Variants of a minibinder against a hemerythrin-domain protein

Our target was a hemerythrin HHE cation binding domain-containing protein from Bacillales.

Target sequence: MSEVKGSNLCEPLDQLKGTHGLLLGQMRKISQLVRELQQSSFDNEWDGKWFELYQHVVMFFAHLKIHLYKEEHFLFPIIEQYYDDDDNVLLVMDHEHKTVEQKIVQFMETFEKRKTPFSPIEALSLLSCIEFAYTTLIDHFHKEEKVLFPFAERHLVECEKEKLSSKMNIFK

Starting minibinder, 69 residues: NPPWGYDPDNERKFRAAIRALAEEFGLTPEQIDFDNPSDEQSRAFNHRIRTEPQGAAKLRRLRRLLVRV

Folding the sequences together gives this model.
Amino acid sequence: MSEVKGSNLCEPLDQLKGTHGLLLGQMRKISQLVRELQQSSFDNEWDGKWFELYQHVVMFFAHLKIHLYKEEHFLFPIIEQYYDDDDNVLLVMDHEHKTVEQKIVQFMETFEKRKTPFSPIEALSLLSCIEFAYTTLIDHFHKEEKVLFPFAERHLVECEKEKLSSKMNIFK
Amino acid sequence: NPPWGYDPDNERKFRAAIRALAEEFGLTPEQIDFDNPSDEQSRAFNHRIRTEPQGAAKLRRLRRLLVRV
Repeated sequence: MSEVKGSNLCEPLDQLKGTHGLLLGQMRKISQLVRELQQSSFDNEWDGKWFELYQHVVMFFAHLKIHLYKEEHFLFPIIEQYYDDDDNVLLVMDHEHKTVEQKIVQFMETFEKRKTPFSPIEALSLLSCIEFAYTTLIDHFHKEEKVLFPFAERHLVECEKEKLSSKMNIFK
Repeated sequence: NPPWGYDPDNERKFRAAIRALAEEFGLTPEQIDFDNPSDEQSRAFNHRIRTEPQGAAKLRRLRRLLVRV
């Protein structure tokens, strides 16, 4: 049983965990806008509320994409050597990343291509994409914080932690 | 071969995409802090997009660039 308390992560892993909190904060705001849209009658303020939701979703996607990129291209390649060849943990994590990205992209592309206001059925379908992404991310981040990051902390040696830290600072 | 394989060309493309995004919005890379998003940063970005000419078009281009990364 490899359990490590989350507060004892090296700097780059602690940074990744901290970003989860910020991303979930953005998703809570998005979820609030979704609920407001679900409760509104589709009147003249509809386009303004939908565009506000779209703006928040695009900004969230920008931050999410960079975060997932760091995990997929900086963290996973360094820690994969420590997993047995038949262990599927990183494949499961990558699949969840793609699932969330797919739902958010579906929302953004559908909104961008609209020609008329969404019907109630179309609106509920699009809002469901956002709700699905939110619930999936909560569970996903929990698994990373309880399993993946402690595994990385336990197995990475100091030079690998330094390499990860260097890659994580993408503007330096 | 896992789907996350190491690729130094990909790392260069990622860094270049971030710089291009910052330049497109007239910001330094530090002003677009994608490493540590905050409510203030998100509000400032959204406010800027709302007040700029062609903000909606810039937002669509941002999304398209991000999908390629």

Every structure and outcome you will meet here was computed, with each design judged at its predicted interface, and nothing was measured.

The first variant combined F34W, in a binder loop, with L59F, in the third helix. The starting design, our parent, could not be placed reliably on the target, so we cannot say what Phe34 or Leu59 touched. Applied to this binder, the pair was predicted to be detrimental to binding. The variant had no reliable placement either. Both swaps added bulk, but neither could be blamed alone.

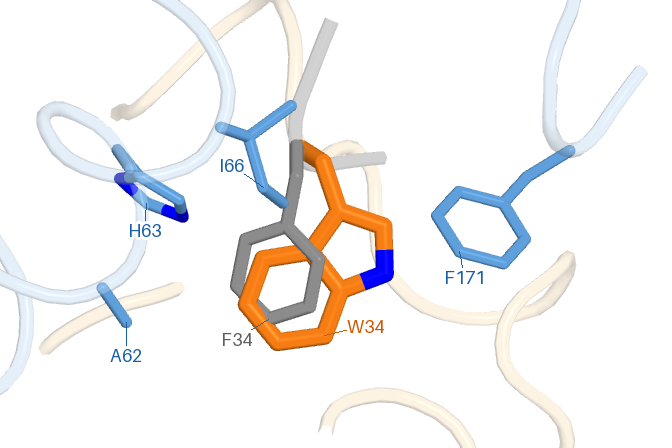
F34W near target Ala62, His63, Ile66 and Phe171, with the old side chain in gray, the new one in orange and target residues in blue. Dashes in these pictures mark polar contacts in a single prediction; the text follows the consensus of the predictions, so the two can differ.

Next, P2H replaced a loop proline of unknown contacts near the binder's amino terminus. With this swap, predicted binding stayed flat. Histidine frees the backbone and can form hydrogen bonds, but the binder's position remained uncertain.

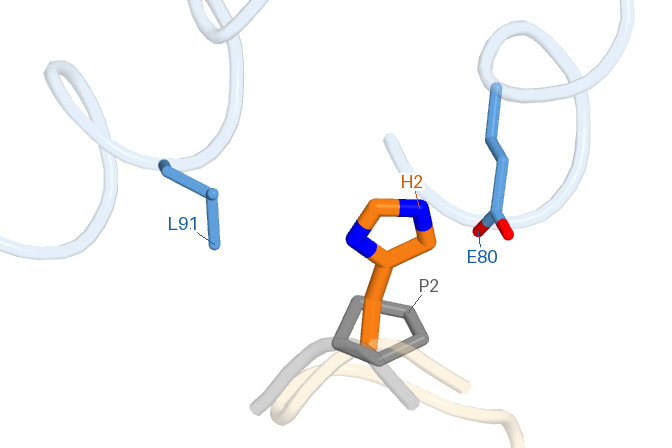
P2H beside target Glu80 and Leu91.

D33L exchanged a loop aspartate, also without known partners, for a hydrophobic side chain. In the model, it appeared to leave the binder no better or worse at binding. No clear pose emerged, and removing this charge seemed to matter little.

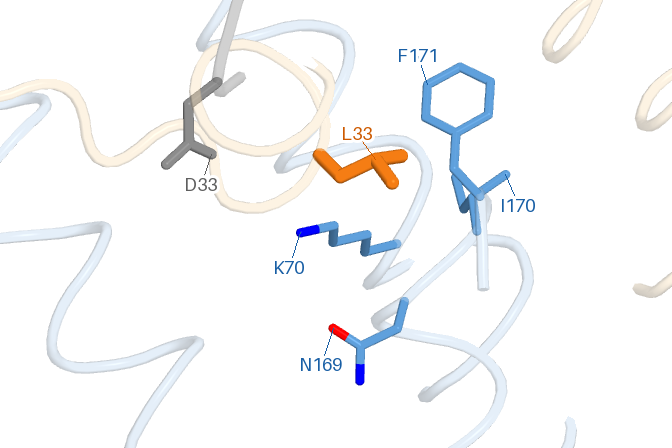
D33L near target Lys70, Asn169, Ile170 and Phe171, with the old binder overlaid on the new pose.

P37N put a more flexible, polar residue in place of another loop proline whose contacts were undefined. The binder bearing it was predicted to perform like the parent, and its docking stayed unresolved.

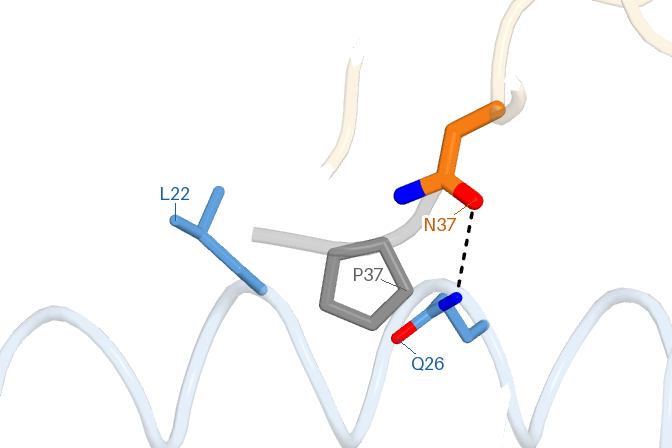
P37N near target Leu22 and Gln26, with the old binder overlaid on the new pose.

W4F shrank the binder's loop residue Trp4, whose partners we could not assign, to a single aromatic ring. Seemingly, this variant's predicted affinity was the same as the parent's. There were no trustworthy contacts to inspect, but the smaller ring appeared tolerable.

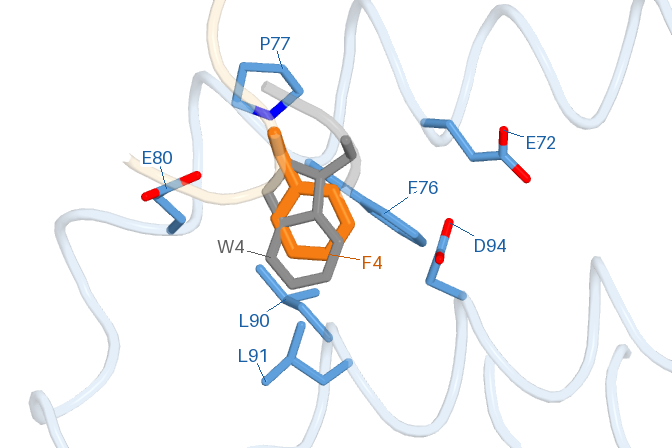
W4F among target Glu72, Phe76, Pro77, Glu80, Leu90, Leu91 and Asp94.

W4L replaced that same tryptophan with a branched aliphatic side chain. This swap was predicted to harm binding, and the pose was again uncertain. Since phenylalanine had been tolerated, we might infer that the position preferred a broad aromatic surface, and that being hydrophobic was not enough.

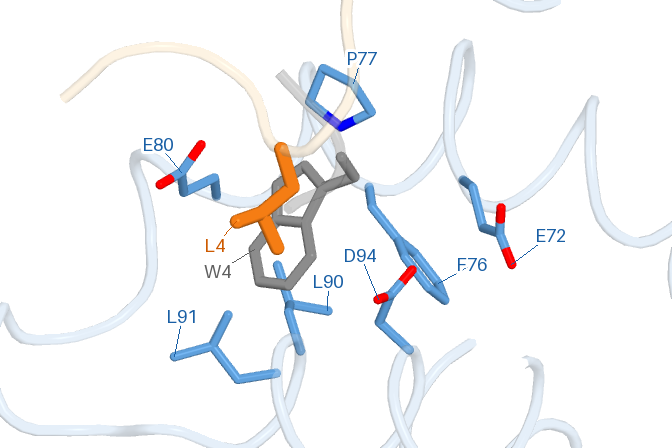
W4L among target Glu72, Phe76, Pro77, Glu80, Leu90, Leu91 and Asp94.

L62D and R63E placed neighboring acids in the binder's third helix, where the old residues had no established contacts. With both applied, predicted binding went down. Losing a hydrophobic side chain or concentrating negative charge could have been responsible, but no dependable pose was available to tell us.

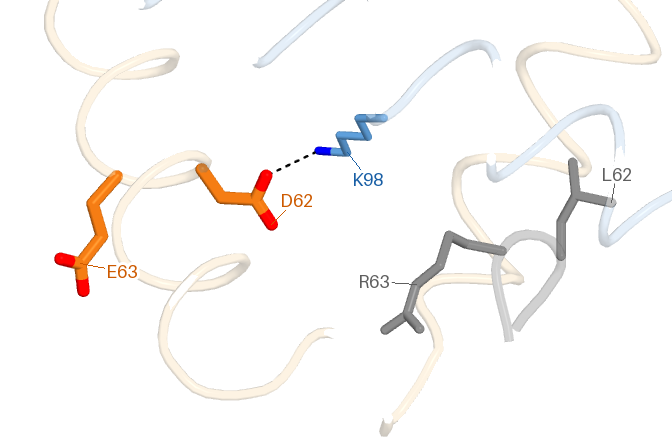
L62D and R63E near target Lys98, with the old binder overlaid on the new pose.

R50T traded a long, positive side chain in the second helix, its partners unknown, for a short, neutral one. The modelled binder appeared neither better nor worse at binding. It still lacked a settled position, and nothing suggested that it relied on this arginine.

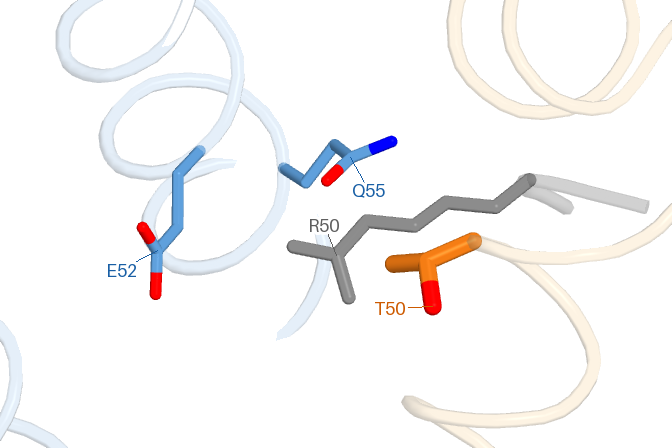
R50T beside target Glu52 and Gln55.

L59V and L66A trimmed two leucines of the third helix, neither with assignable contacts. The binder bearing them underperformed the parent in the prediction. Its placement was unclear, so the loss of hydrophobic surface was only a plausible reason.

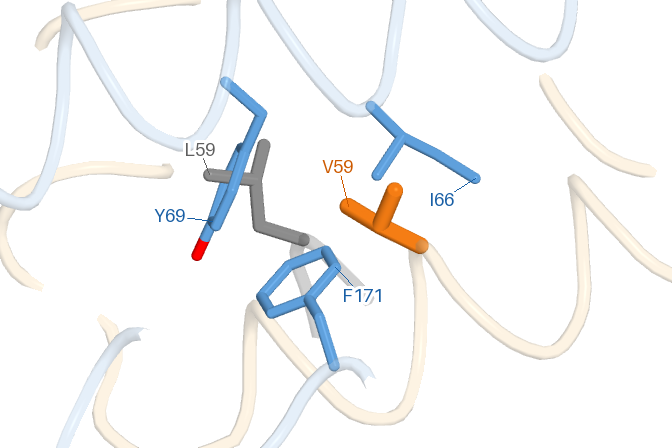
L59V near target Ile66, Tyr69 and Phe171, with the old binder overlaid on the new pose.

F14W enlarged a ring in the first helix, while V69D made the binder's terminal residue acidic. What Phe14 and Val69 touched was unknown. This variant's computed affinity seemed lower than the parent's, with no credible pose to explain why. The starting design therefore remained the parent.

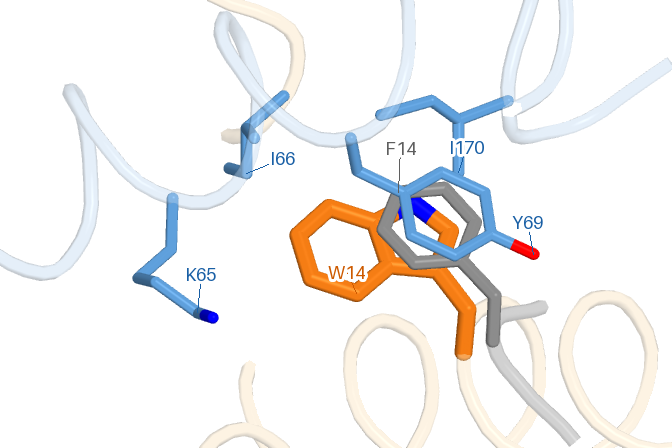
F14W beside target Lys65, Ile66, Tyr69 and Ile170.

F14M put a flexible side chain in the first helix, while R63A removed a long, charged one from the third. Again, the old residues had no defined partners. Applied to this binder, the pair was predicted to be greatly beneficial, and the complex now had a well-defined pose. Binder Met14 nestled against target Lys65, Ile66, Tyr69 and Phe171, and binder Ala63 rested on target Val58. Methionine may have fitted where a rigid ring could not, and alanine may have suited a close approach to valine better than a charged residue. The credit belonged to the pair, and both swaps were carried forward.

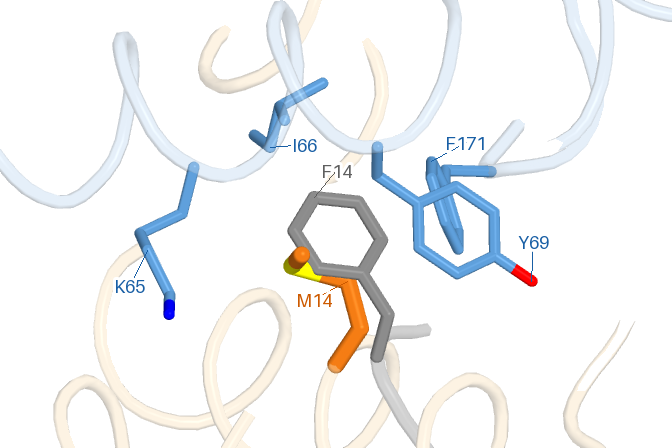
F14M among target Lys65, Ile66, Tyr69 and Phe171, with the old binder overlaid on the new pose.

On this new parent came N10R and F25Y, both in the first helix. Binder Asn10 had leaned on target Tyr69 and hydrogen-bonded to His73, while binder Phe25 had touched target Met59. With the two swaps, predicted binding went up. Arg10 kept the Tyr69 contact and formed a salt bridge with target Glu72. Tyr25 stayed against Met59 and added a hydrogen bond to target His63. Elsewhere, binder Leu21 met target Met59 and binder Asp35 hydrogen-bonded to target Gln15, while binder Arg15 lost touch with target Phe171. The likely benefit was new polar pairing with the local packing preserved, although neither swap was tested alone. This variant became the parent.

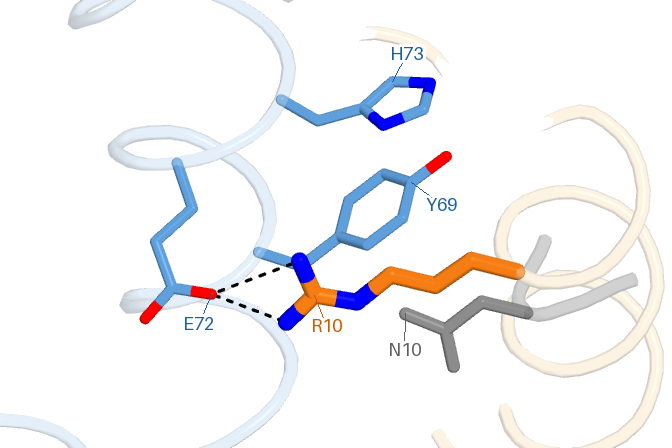
N10R beside target Tyr69, Glu72 and His73.

E24L replaced a first-helix glutamate that made no consistent contact with the target. In the model, it appeared to leave the binder much better at binding. Yet Leu24 made no consistent contact either. Binder Phe34 gained contact with target His63, and binder Leu21 lost its contact with target Met59. Perhaps leucine steadied the helix or adjusted the binder's own packing, but the contacts did not explain so large a gain. The swap was kept.

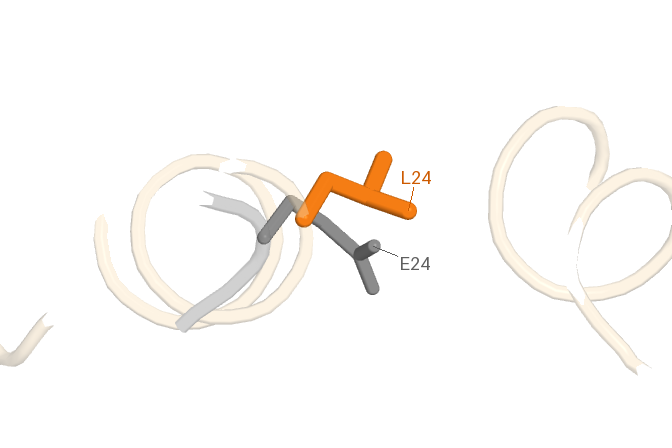
E24L, with no target residue close enough to be drawn.

P2K and R15Y came together. Binder Pro2 had only grazed target Glu80, and in this parent binder Arg15 lay against target Phe171. The binder bearing both swaps was predicted to perform like the parent. Lys2 formed a salt bridge with Glu80, and Tyr15 preserved the Phe171 contact. A salt bridge on a flexible terminus may barely repay the cost of shedding water and losing motion, or the two swaps may have offset each other. Neither was kept.

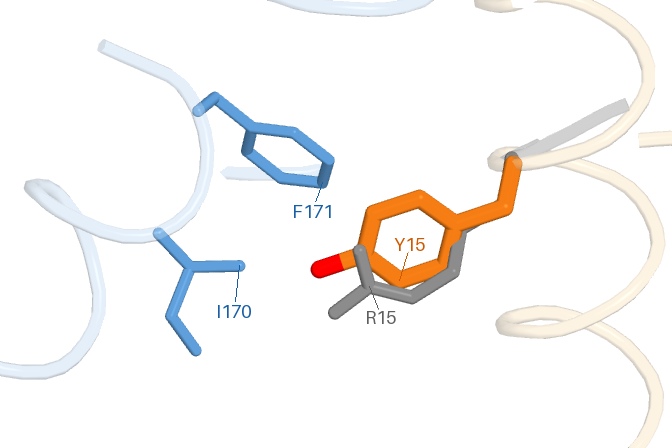
R15Y beside target Ile170 and Phe171.

F45G removed a ring in the binder's second helix that had rested on target Met59. Seemingly, the variant's predicted affinity was the same as the parent's. Gly45 had no lasting contact with the target, but binder Leu21, Ile49 and Leu59 all gained contact with Met59, which may have compensated. The parent stayed as it was.

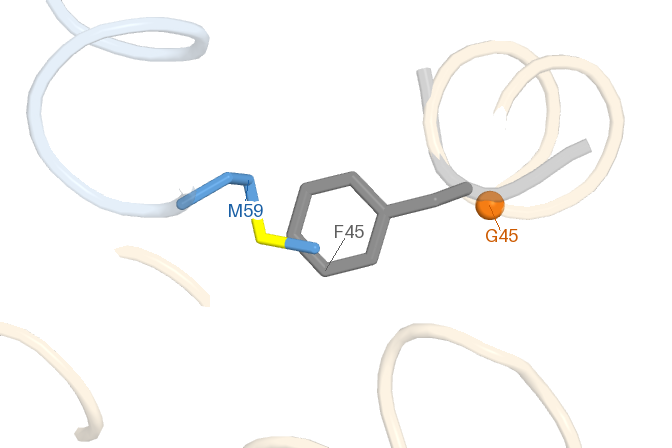
F45G beside target Met59.

The best design in this series carried F14M, R63A, N10R, F25Y and E24L. It had a confidently modelled interface and was predicted to bind far better than the start.

Final sequence: NPPWGYDPDRERKMRAAIRALAELYGLTPEQIDFDNPSDEQSRAFNHRIRTEPQGAAKLRRLARLLVRV

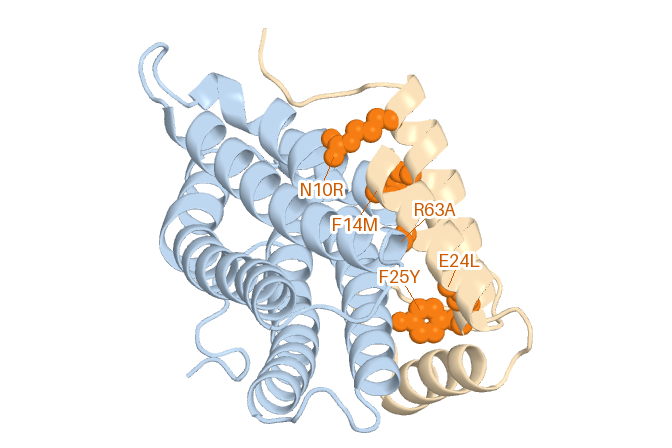
The whole final complex, with the target in pale blue, the binder in pale orange and the side chains that differ from the start as orange spheres.

So what did this target want from a binder? The predictions favored hydrophobic packing along its helices, with side chains of suitable size. Binder Met14 and Ile18 covered target Ile66 and Phe171. On the binder's third helix, Leu59, Leu62 and the small Ala63 gathered around target Val58, while Leu66 reached target Phe61, Ala62 and Lys65. Binder Trp4 spread across target Phe76, Pro77, Leu90 and Leu91, consistent with a preference for an aromatic ring there.

Around that packing, the predictions favored matched polar partners, with arginine at binder position 10 facing target Glu72 and tyrosine at 25 facing target His63, though these were only tested together. Binder Asp35 added links to target Gln15, Thr19 and Lys70. Leucine was also favored over glutamate at binder position 24, even without a direct contact.

As for what to avoid, the predictions disfavored leucine at binder position 4, extra bulk at 34 and 59 together, paired acids at 62 and 63, trimming both 59 and 66, and tryptophan at 14 combined with aspartate at 69. Hold those warnings loosely, because all came from designs with uncertain poses, and most involved two swaps at once.